The binder covers a surface of the chemotaxis protein CheX from Thermotogota where an exposed strand edge runs beside a helix. A proline-rich loop leads into that edge, and a second strand offers backbone hydrogen bonds nearby. The binder is a 68-residue minibinder. All structures and outcomes here come from computer prediction, and none has been tested by experiment.

Target sequence: MDVRIINSILKSTVKIFTEAVNMKIEFEKPQIAKELAKGYDLVTLVGFNGSLSGNLVYAFDTQVALSVVQKMMGMPYNQLDELAMSAIGELANMISGNIATNMEQIGKPIDITPPSVILGKEIRVNVDGVILKIITKYEDKTFEVDMVLRE

Starting binder: MPFEFLDGVKSKNDDDDDLPVSVRIDGDLLFIEVLENPDDDIESVIIEVPLRDKDGKIFIQTITIFFN

Predicted starting complex, target first:
Amino acid sequence: MDVRIINSILKSTVKIFTEAVNMKIEFEKPQIAKELAKGYDLVTLVGFNGSLSGNLVYAFDTQVALSVVQKMMGMPYNQLDELAMSAIGELANMISGNIATNMEQIGKPIDITPPSVILGKEIRVNVDGVILKIITKYEDKTFEVDMVLRE
Amino acid sequence: MPFEFLDGVKSKNDDDDDLPVSVRIDGDLLFIEVLENPDDDIESVIIEVPLRDKDGKIFIQTITIFFN
């Protein structure tokens, strides 16, 4: 995988979490994985097409999802309801849009879809493709930012 | 947004209307809620999401959700 694609994801995720969520995040080493994120409660997908095709996947457990929503709204929030799902969908849209901008700058333009937001308990989801998994950390908590490239 | 959701999102595993998912489009968001599975024999569901690009071409995004 082109390292510039990985950097587009990392830079965009840091930028949006800093600017829109006011969270300082860190990444584990990106890995090719056999399975998409599992054990999460709120999973968002944003498809992309163009120079590359696939899906961006953002996966959160309840605790991390609520922390993100509280930061975005500037007030305590304790329900994973439709408003929370909408906020996380907008977050996914902002990160994915920034990835598309960075991808254009490296000569690999893509278009993104609107977000699909999945709410459940310990969800296991699959979409076809090669999985780049990026485990992401906020304090002692984790979430995932994955890119799935359709061959 | 260069893509838009179309009507006709399908949830299928033998076309059973009692699948343990609730699917709804609201504006530029697709909401999928995974309901409690009242039938332990349902192992997965496939969500087919029709989308239209800026040129009017239709694409299907396919998402598989597992219940085991």

At the start, binder residues 30, 32 and 34 pair through their backbone with the target's strand edge, from P115 to L119, while binder L29 and F31 rest on the helix. The binder's N-terminus lies along target residues D111 to P115, and its last strand pairs with target R124 and N126. Each trial mutates the parent, meaning the best binder so far, and is compared with it.

## Trial 1: Both ends and a loop

What do P2A, D39N and F66D do? They leave predicted binding about the same. Binder D66 keeps the backbone hydrogen bond to target R124 but gives up the ring's packing on R124 and N126, suggesting that the ring is dispensable. A2 only grazes the target, and position 39 has no steady contact. The parent stays.

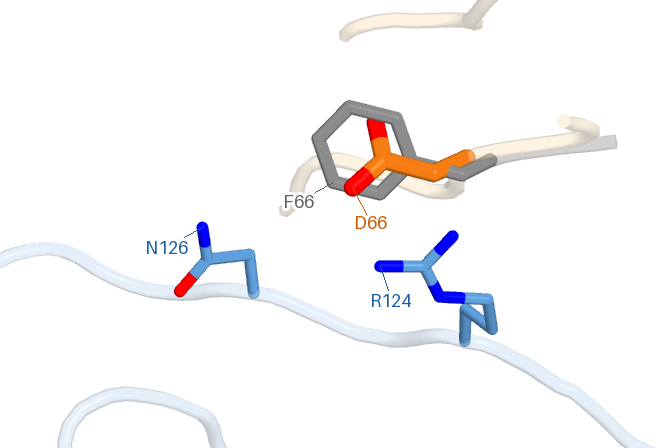
F66D near target R124 and N126, with the old side chain gray, the new one orange and target residues blue. These views use one predicted model apiece and draw its polar contacts as dashes; only those that persist from model to model count as bonds in the text.

## Trial 2: The first residue

How do M1F and F59T fare? Predicted binding hardly moves, and neither is kept. Methionine lies along target I112, T113 and P114, whereas phenylalanine rests on N93 and I112, perhaps an even trade. Binder position 59 loses only a glancing contact with target N49.

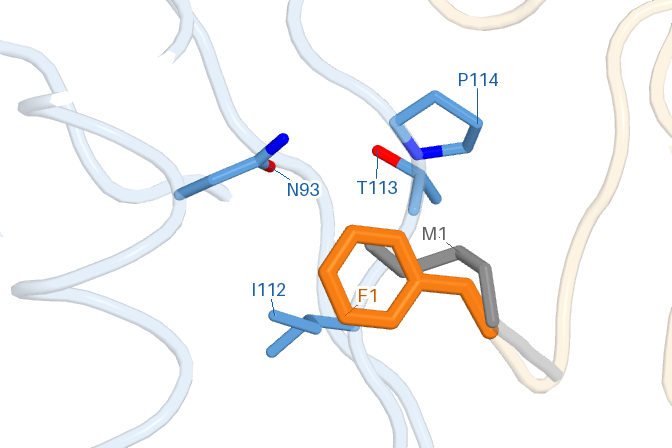
M1F with target N93, I112, T113 and P114.

## Trial 3: Two pairing strands

What comes of F31L, T64E and F66Y? No real change in binding is predicted, so the parent stands. Leucine covers target E82 and M85 as phenylalanine does, so binder position 31 seems not to need a ring. Binder E64 and Y66 retain their bonds to target N126 and R124, which use the backbone rather than the side chain.

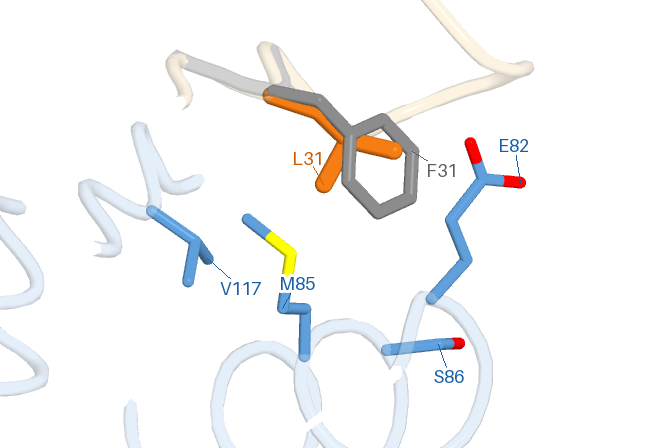
F31L with target E82, M85, S86 and V117.

## Trial 4: Polar side chains

Do Q61S and N68Q make a difference? Modelled binding is much as before, and both are dropped. The shorter serine loses the hydrogen bond to target N55, which apparently contributes little. Binder Q68 merely brushes target E122.

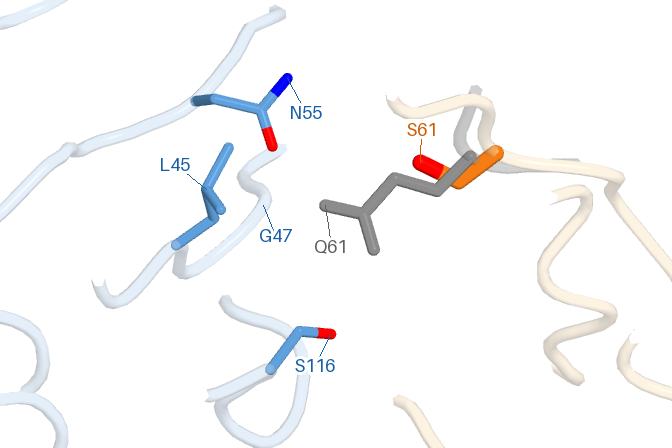
Q61S with target L45, G47, N55 and S116.

## Trial 5: The N-terminus and beyond

What happens with M1S, P2A, L35Y and F66D? The set is predicted to strengthen binding and becomes the parent. Binder S1 hydrogen bonds to the backbone of target I112 and packs on P114. A2, which unlike proline has a backbone NH, also bonds to I112. Binder D66 and N68 both bond to target R124, while Y35 makes no steady contact. Better anchoring of the chain ends may explain the gain, but no mutation is isolated.

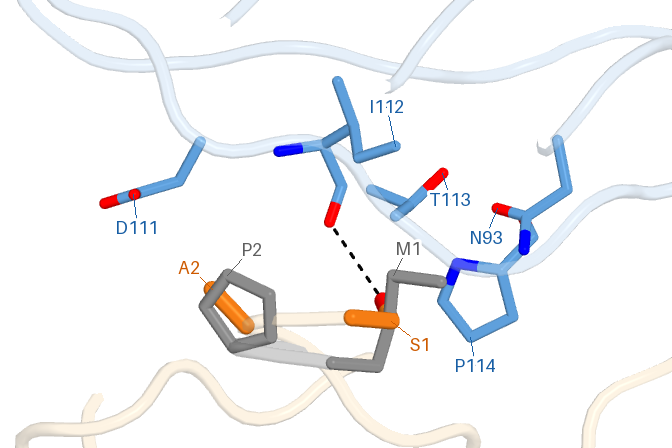
M1S and P2A with target N93 and D111 to P114.

## Trial 6: Aromatics in two loops

Where do F3W and K54F lead? They are predicted to weaken binding greatly and are rejected. In the parent, binder F3 packs against target N49, D111, I112 and T113, and binder K54 forms a salt bridge with D111. Neither replacement holds a contact, the binder shifts, and A2 loses its bond to target I112. Tryptophan may be too bulky here, though the lost salt bridge could also matter.

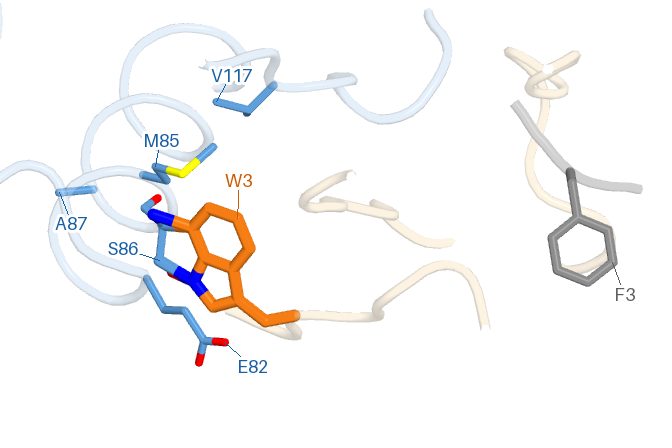
F3W, with the old binder laid onto the new pose, and target E82, M85, S86, A87 and V117.

## Trial 7: Three phenylalanines

What is the effect of F3E, F5T and F67I? Predicted binding weakens sharply, so the parent remains. Binder E3 and T5 only skim target P114, the rings' packing from D111 to P115 is gone, and A2 again comes loose. This loop probably favors nonpolar cover, and a glutamate may be repelled by target D111. Binder position 67 has only a faint contact to lose.

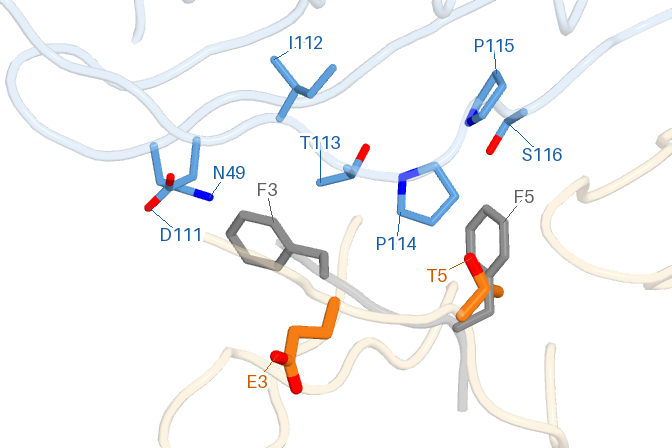
F3E and F5T with target N49 and D111 to S116.

## Trial 8: Four scattered positions

How does the binder respond to S1M, L29V, Y35D and V45I? Its predicted binding holds level, and the set is not adopted. Methionine exchanges serine's hydrogen bond for wider packing on target N93 and I112 to P114, so serine does not seem essential. Binder V29 keeps target V117 but no longer reaches S86 or P115. Positions 35 and 45 form no lasting contact.

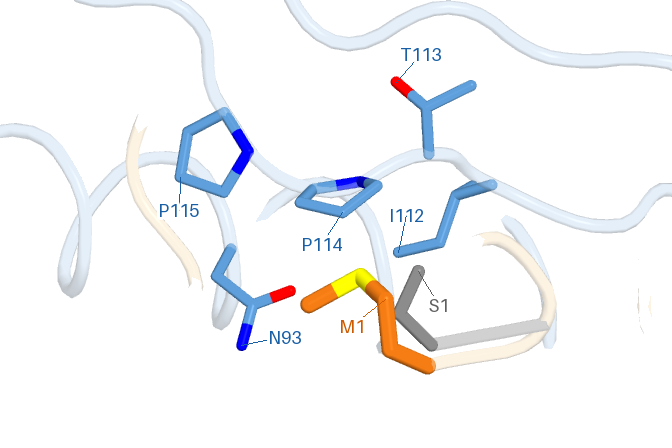
S1M with target N93 and I112 to P115.

## Trial 9: Facing the helix

What do E33Y, D39N and F59V bring? Together they are predicted to strengthen binding, and all are carried forward. Binder E33 places a negative charge near target E82. Tyrosine removes that pairing of like charges, hydrogen bonds to E82 and packs on E82, M85 and L119. It is the likeliest source of the gain, since binder N39 and V59 make no steady contact, but it is not tested alone.

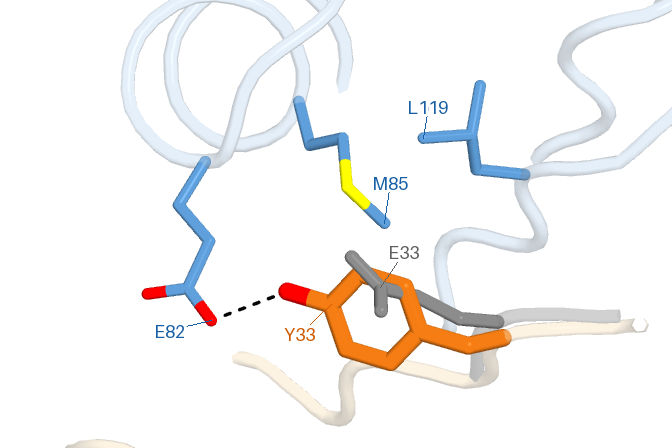
E33Y with target E82, M85 and L119.

## Trial 10: Across the interface

What follows from A2D, F31Y, I32A and L51A? This combination is predicted to weaken binding and is discarded. Binder D2 bonds to target I112 but brings its charge close to D111, and A51 loses the packing on target T113. A32 keeps its backbone bonds, with less side chain to offer target I118, while Y31 packs as before. Repulsion and reduced nonpolar contact could both contribute.

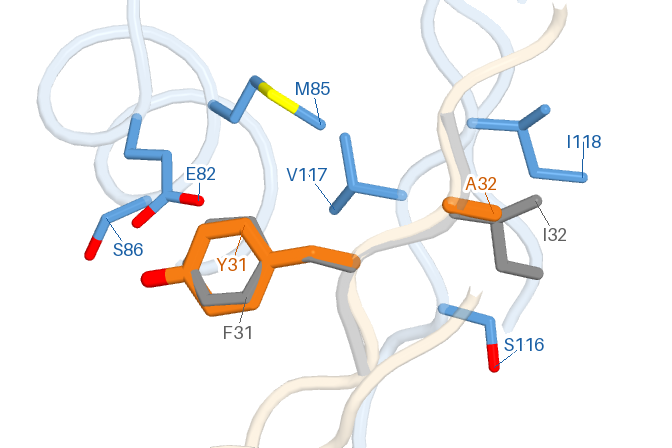
I32A and F31Y with target E82, M85, S86 and S116 to I118.

## Trial 11: Branched side chains

Do F3L, L29I and S44E alter anything? Binding is predicted to stay about level, and the parent is retained. Binder L3 still packs on target D111, I112 and T113 and adds a backbone bond to I112, so a moderately sized nonpolar group seems sufficient. Binder I29 keeps target S86 and V117, while E44 has no steady partner.

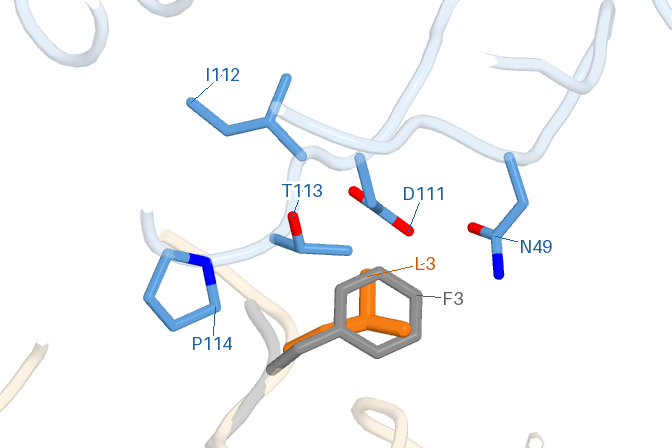
F3L with target N49 and D111 to P114.

## Trial 12: The first strand and a loop

What about S11V and D16F? The pair is predicted to strengthen binding and joins the parent. Neither position has steady contact with the target before or after, so the contacts do not explain this. Valine favors strands and might steady the binder's own fold, but that is conjecture.

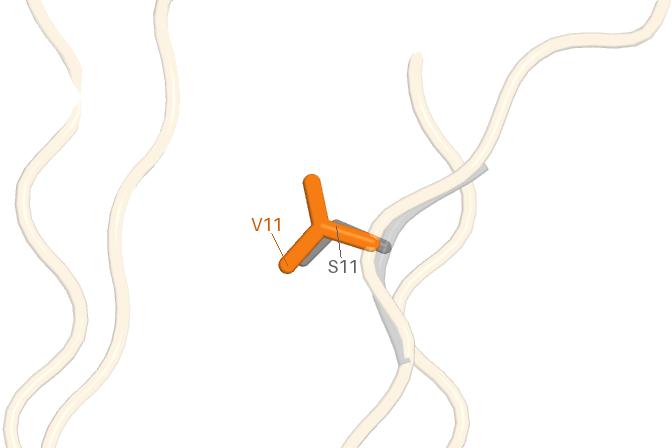
S11V, with no target residue close enough to be drawn.

## Trial 13: Loop and strands together

How do F3D, R24Y, L30P and Y33F turn out? They are predicted to weaken binding severely, and none is kept. The binder shifts, and its D3 loses all of the phenylalanine's packing. Binder P30, lacking a backbone NH, loses the bond to target P115. Y24 and F33 still pack on target E82, but the salt bridge and hydrogen bond to it are gone. The blame cannot be apportioned among so many losses.

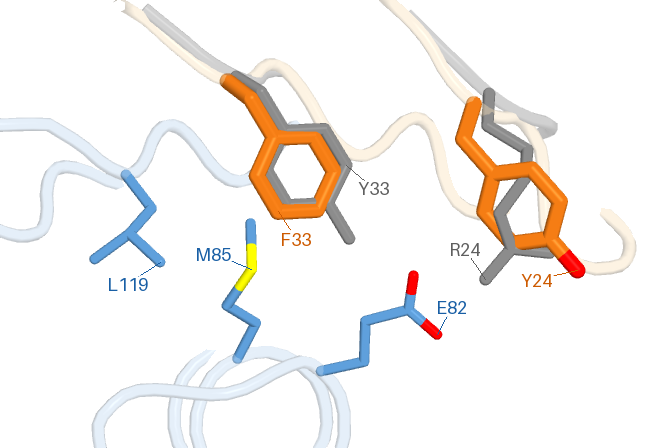
Y33F and R24Y with target E82, M85 and L119.

## Trial 14: Aliphatic replacements

What results from R24I, D28M, I32L and I63V? Predicted binding weakens, and the parent stays. Binder L32 and V63 preserve contact with target I118 and L45 respectively, and M28 packs on target P114. However, I24 cannot form the salt bridge to target E82, and binder D26 now sits near that like charge. Losing the arginine is a plausible cause, though not an isolated one.

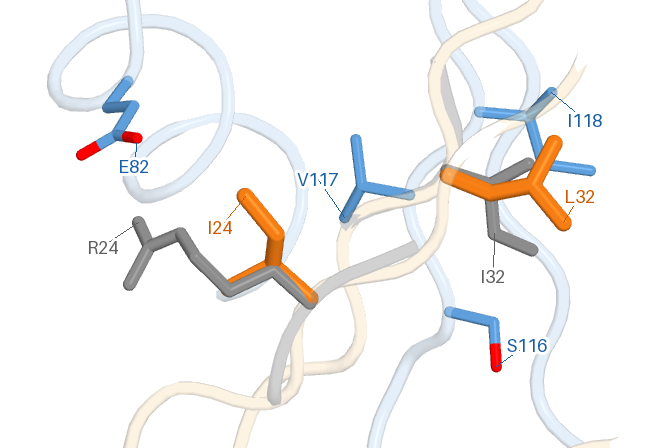
I32L and R24I with target E82 and S116 to I118.

## Trial 15: Helix contacts and later strands

Where do L29Y, F31L, L51E and D66G leave the design? They are predicted to weaken binding and are set aside. Binder Y29 gains hydrogen bonds to target E90 but leaves V117. E51 only grazes target T113, and binder K54 loses its salt bridge to target D111. L31 and G66 keep their contacts, so suspicion falls on positions 29 and 51.

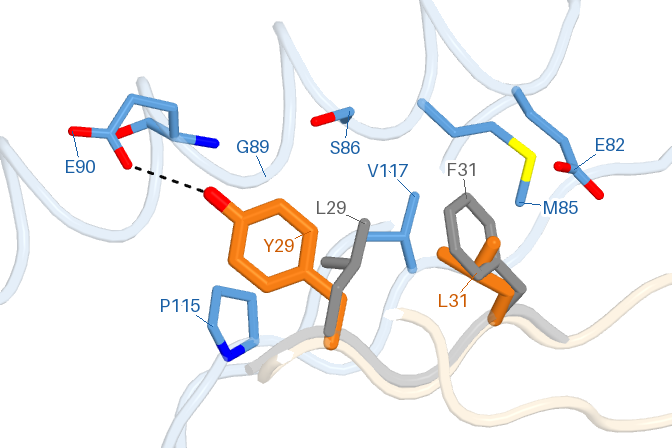
L29Y and F31L with target E82, M85, S86, G89, E90, P115 and V117.

## Trial 16: Two charged positions

What do E4K and R24P change? Weaker binding is predicted, so the parent continues. Binder position 4 loses just a faint touch on target P114. Proline at 24 removes the salt bridge to target E82, and binder Y33 loses its hold on E82 too. Arginine may help organize this corner, although proline could also distort the binder's strand.

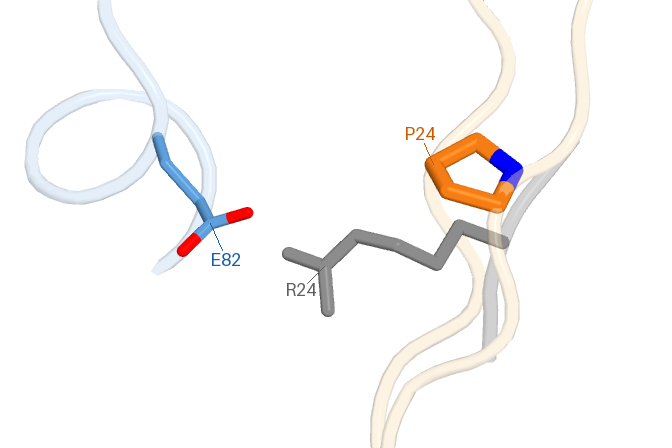
R24P with target E82.

## Trial 17: Along the strand edge

How do E4R and L30F compare with the parent? Predicted binding is essentially unchanged, and they are not kept. Binder F30 preserves the backbone bonds to target P115 and V117 and the packing on S116. R4 makes no steady contact, and tolerance of a positive charge here points toward R24P as the cause in trial 16.

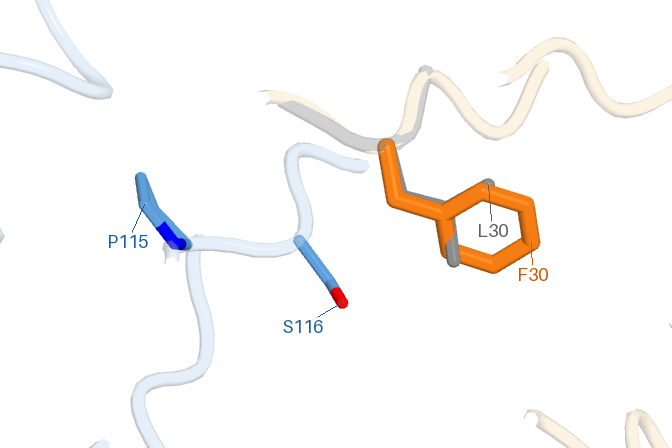
L30F with target P115 and S116.

## Trial 18: Two amides and a ring

What happens under F31Q, I32N and L51F? They are predicted to weaken binding drastically and are rejected. The binder has no reliable placement, so new contacts cannot be read. Polar amides probably suit target M85 and I118 poorly compared with binder F31 and I32, and the ring at 51 might crowd target T113.

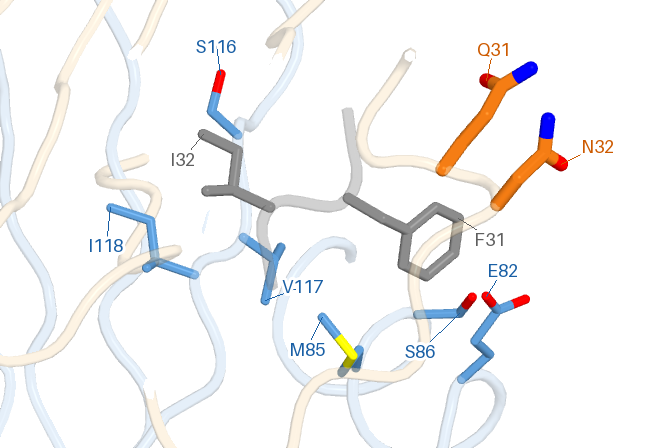
I32N and F31Q, laid onto the earlier design's pose, with target E82, M85, S86 and S116 to I118.

## Trial 19: The later strands

What do L51E, K54P and I65A do? This set is predicted to weaken binding and is not adopted. Binder E51 still packs on target T113, but P54 cannot form the salt bridge to target D111, and A65 no longer reaches target I118. Either loss might matter, as might the added negative charge.

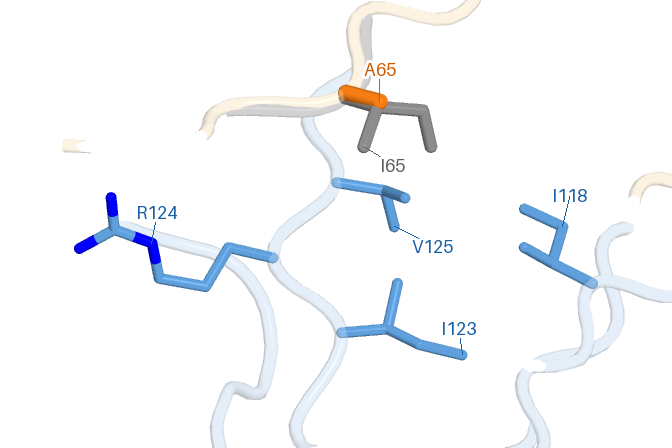
I65A with target I118, I123, R124 and V125.

## What this target favors

The best design is the one from trial 12, carrying M1S, P2A, S11V, D16F, E33Y, L35Y, D39N, F59V and F66D. Its modelled interface is confident, and it is predicted to bind far more strongly than the start.

Final binder: SAFEFLDGVKVKNDDFDDLPVSVRIDGDLLFIYVYENPNDDIESVIIEVPLRDKDGKIVIQTITIDFN

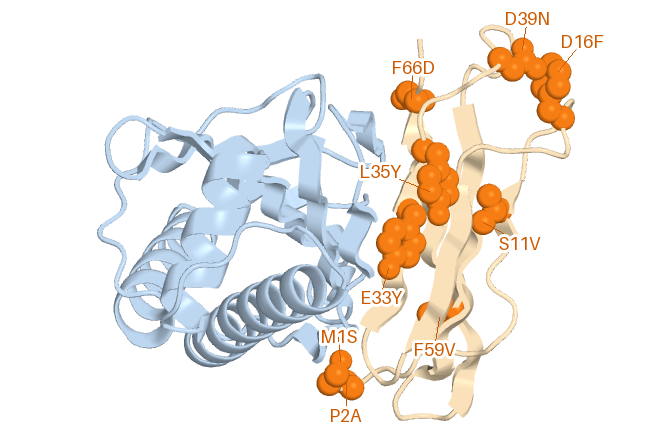
The final complex, with the target pale blue, the binder pale orange and the side chains that differ from the start as orange spheres.

The predictions favor intact backbone pairing between binder positions 30, 32 and 34 and the target's strand edge, flanked by nonpolar side chains. In the binder, that means leucine, isoleucine or valine at 29, leucine or phenylalanine at 30 and 31, and isoleucine at 32 and 65 against target I118. Around target E82, they favor arginine at binder position 24 and tyrosine at 33.

Along the target's D111 to P115 loop, they favor phenylalanine or leucine at binder position 3, phenylalanine at 5, leucine at 51 and lysine at 54. Binder positions 1, 64 and 66 are more permissive.

Since mutations come in groups, the warnings are inferences. The predictions argue against acidic side chains near target E82 or D111, tryptophan at binder position 3, proline at 24 or 30, and polar amides at 31 and 32.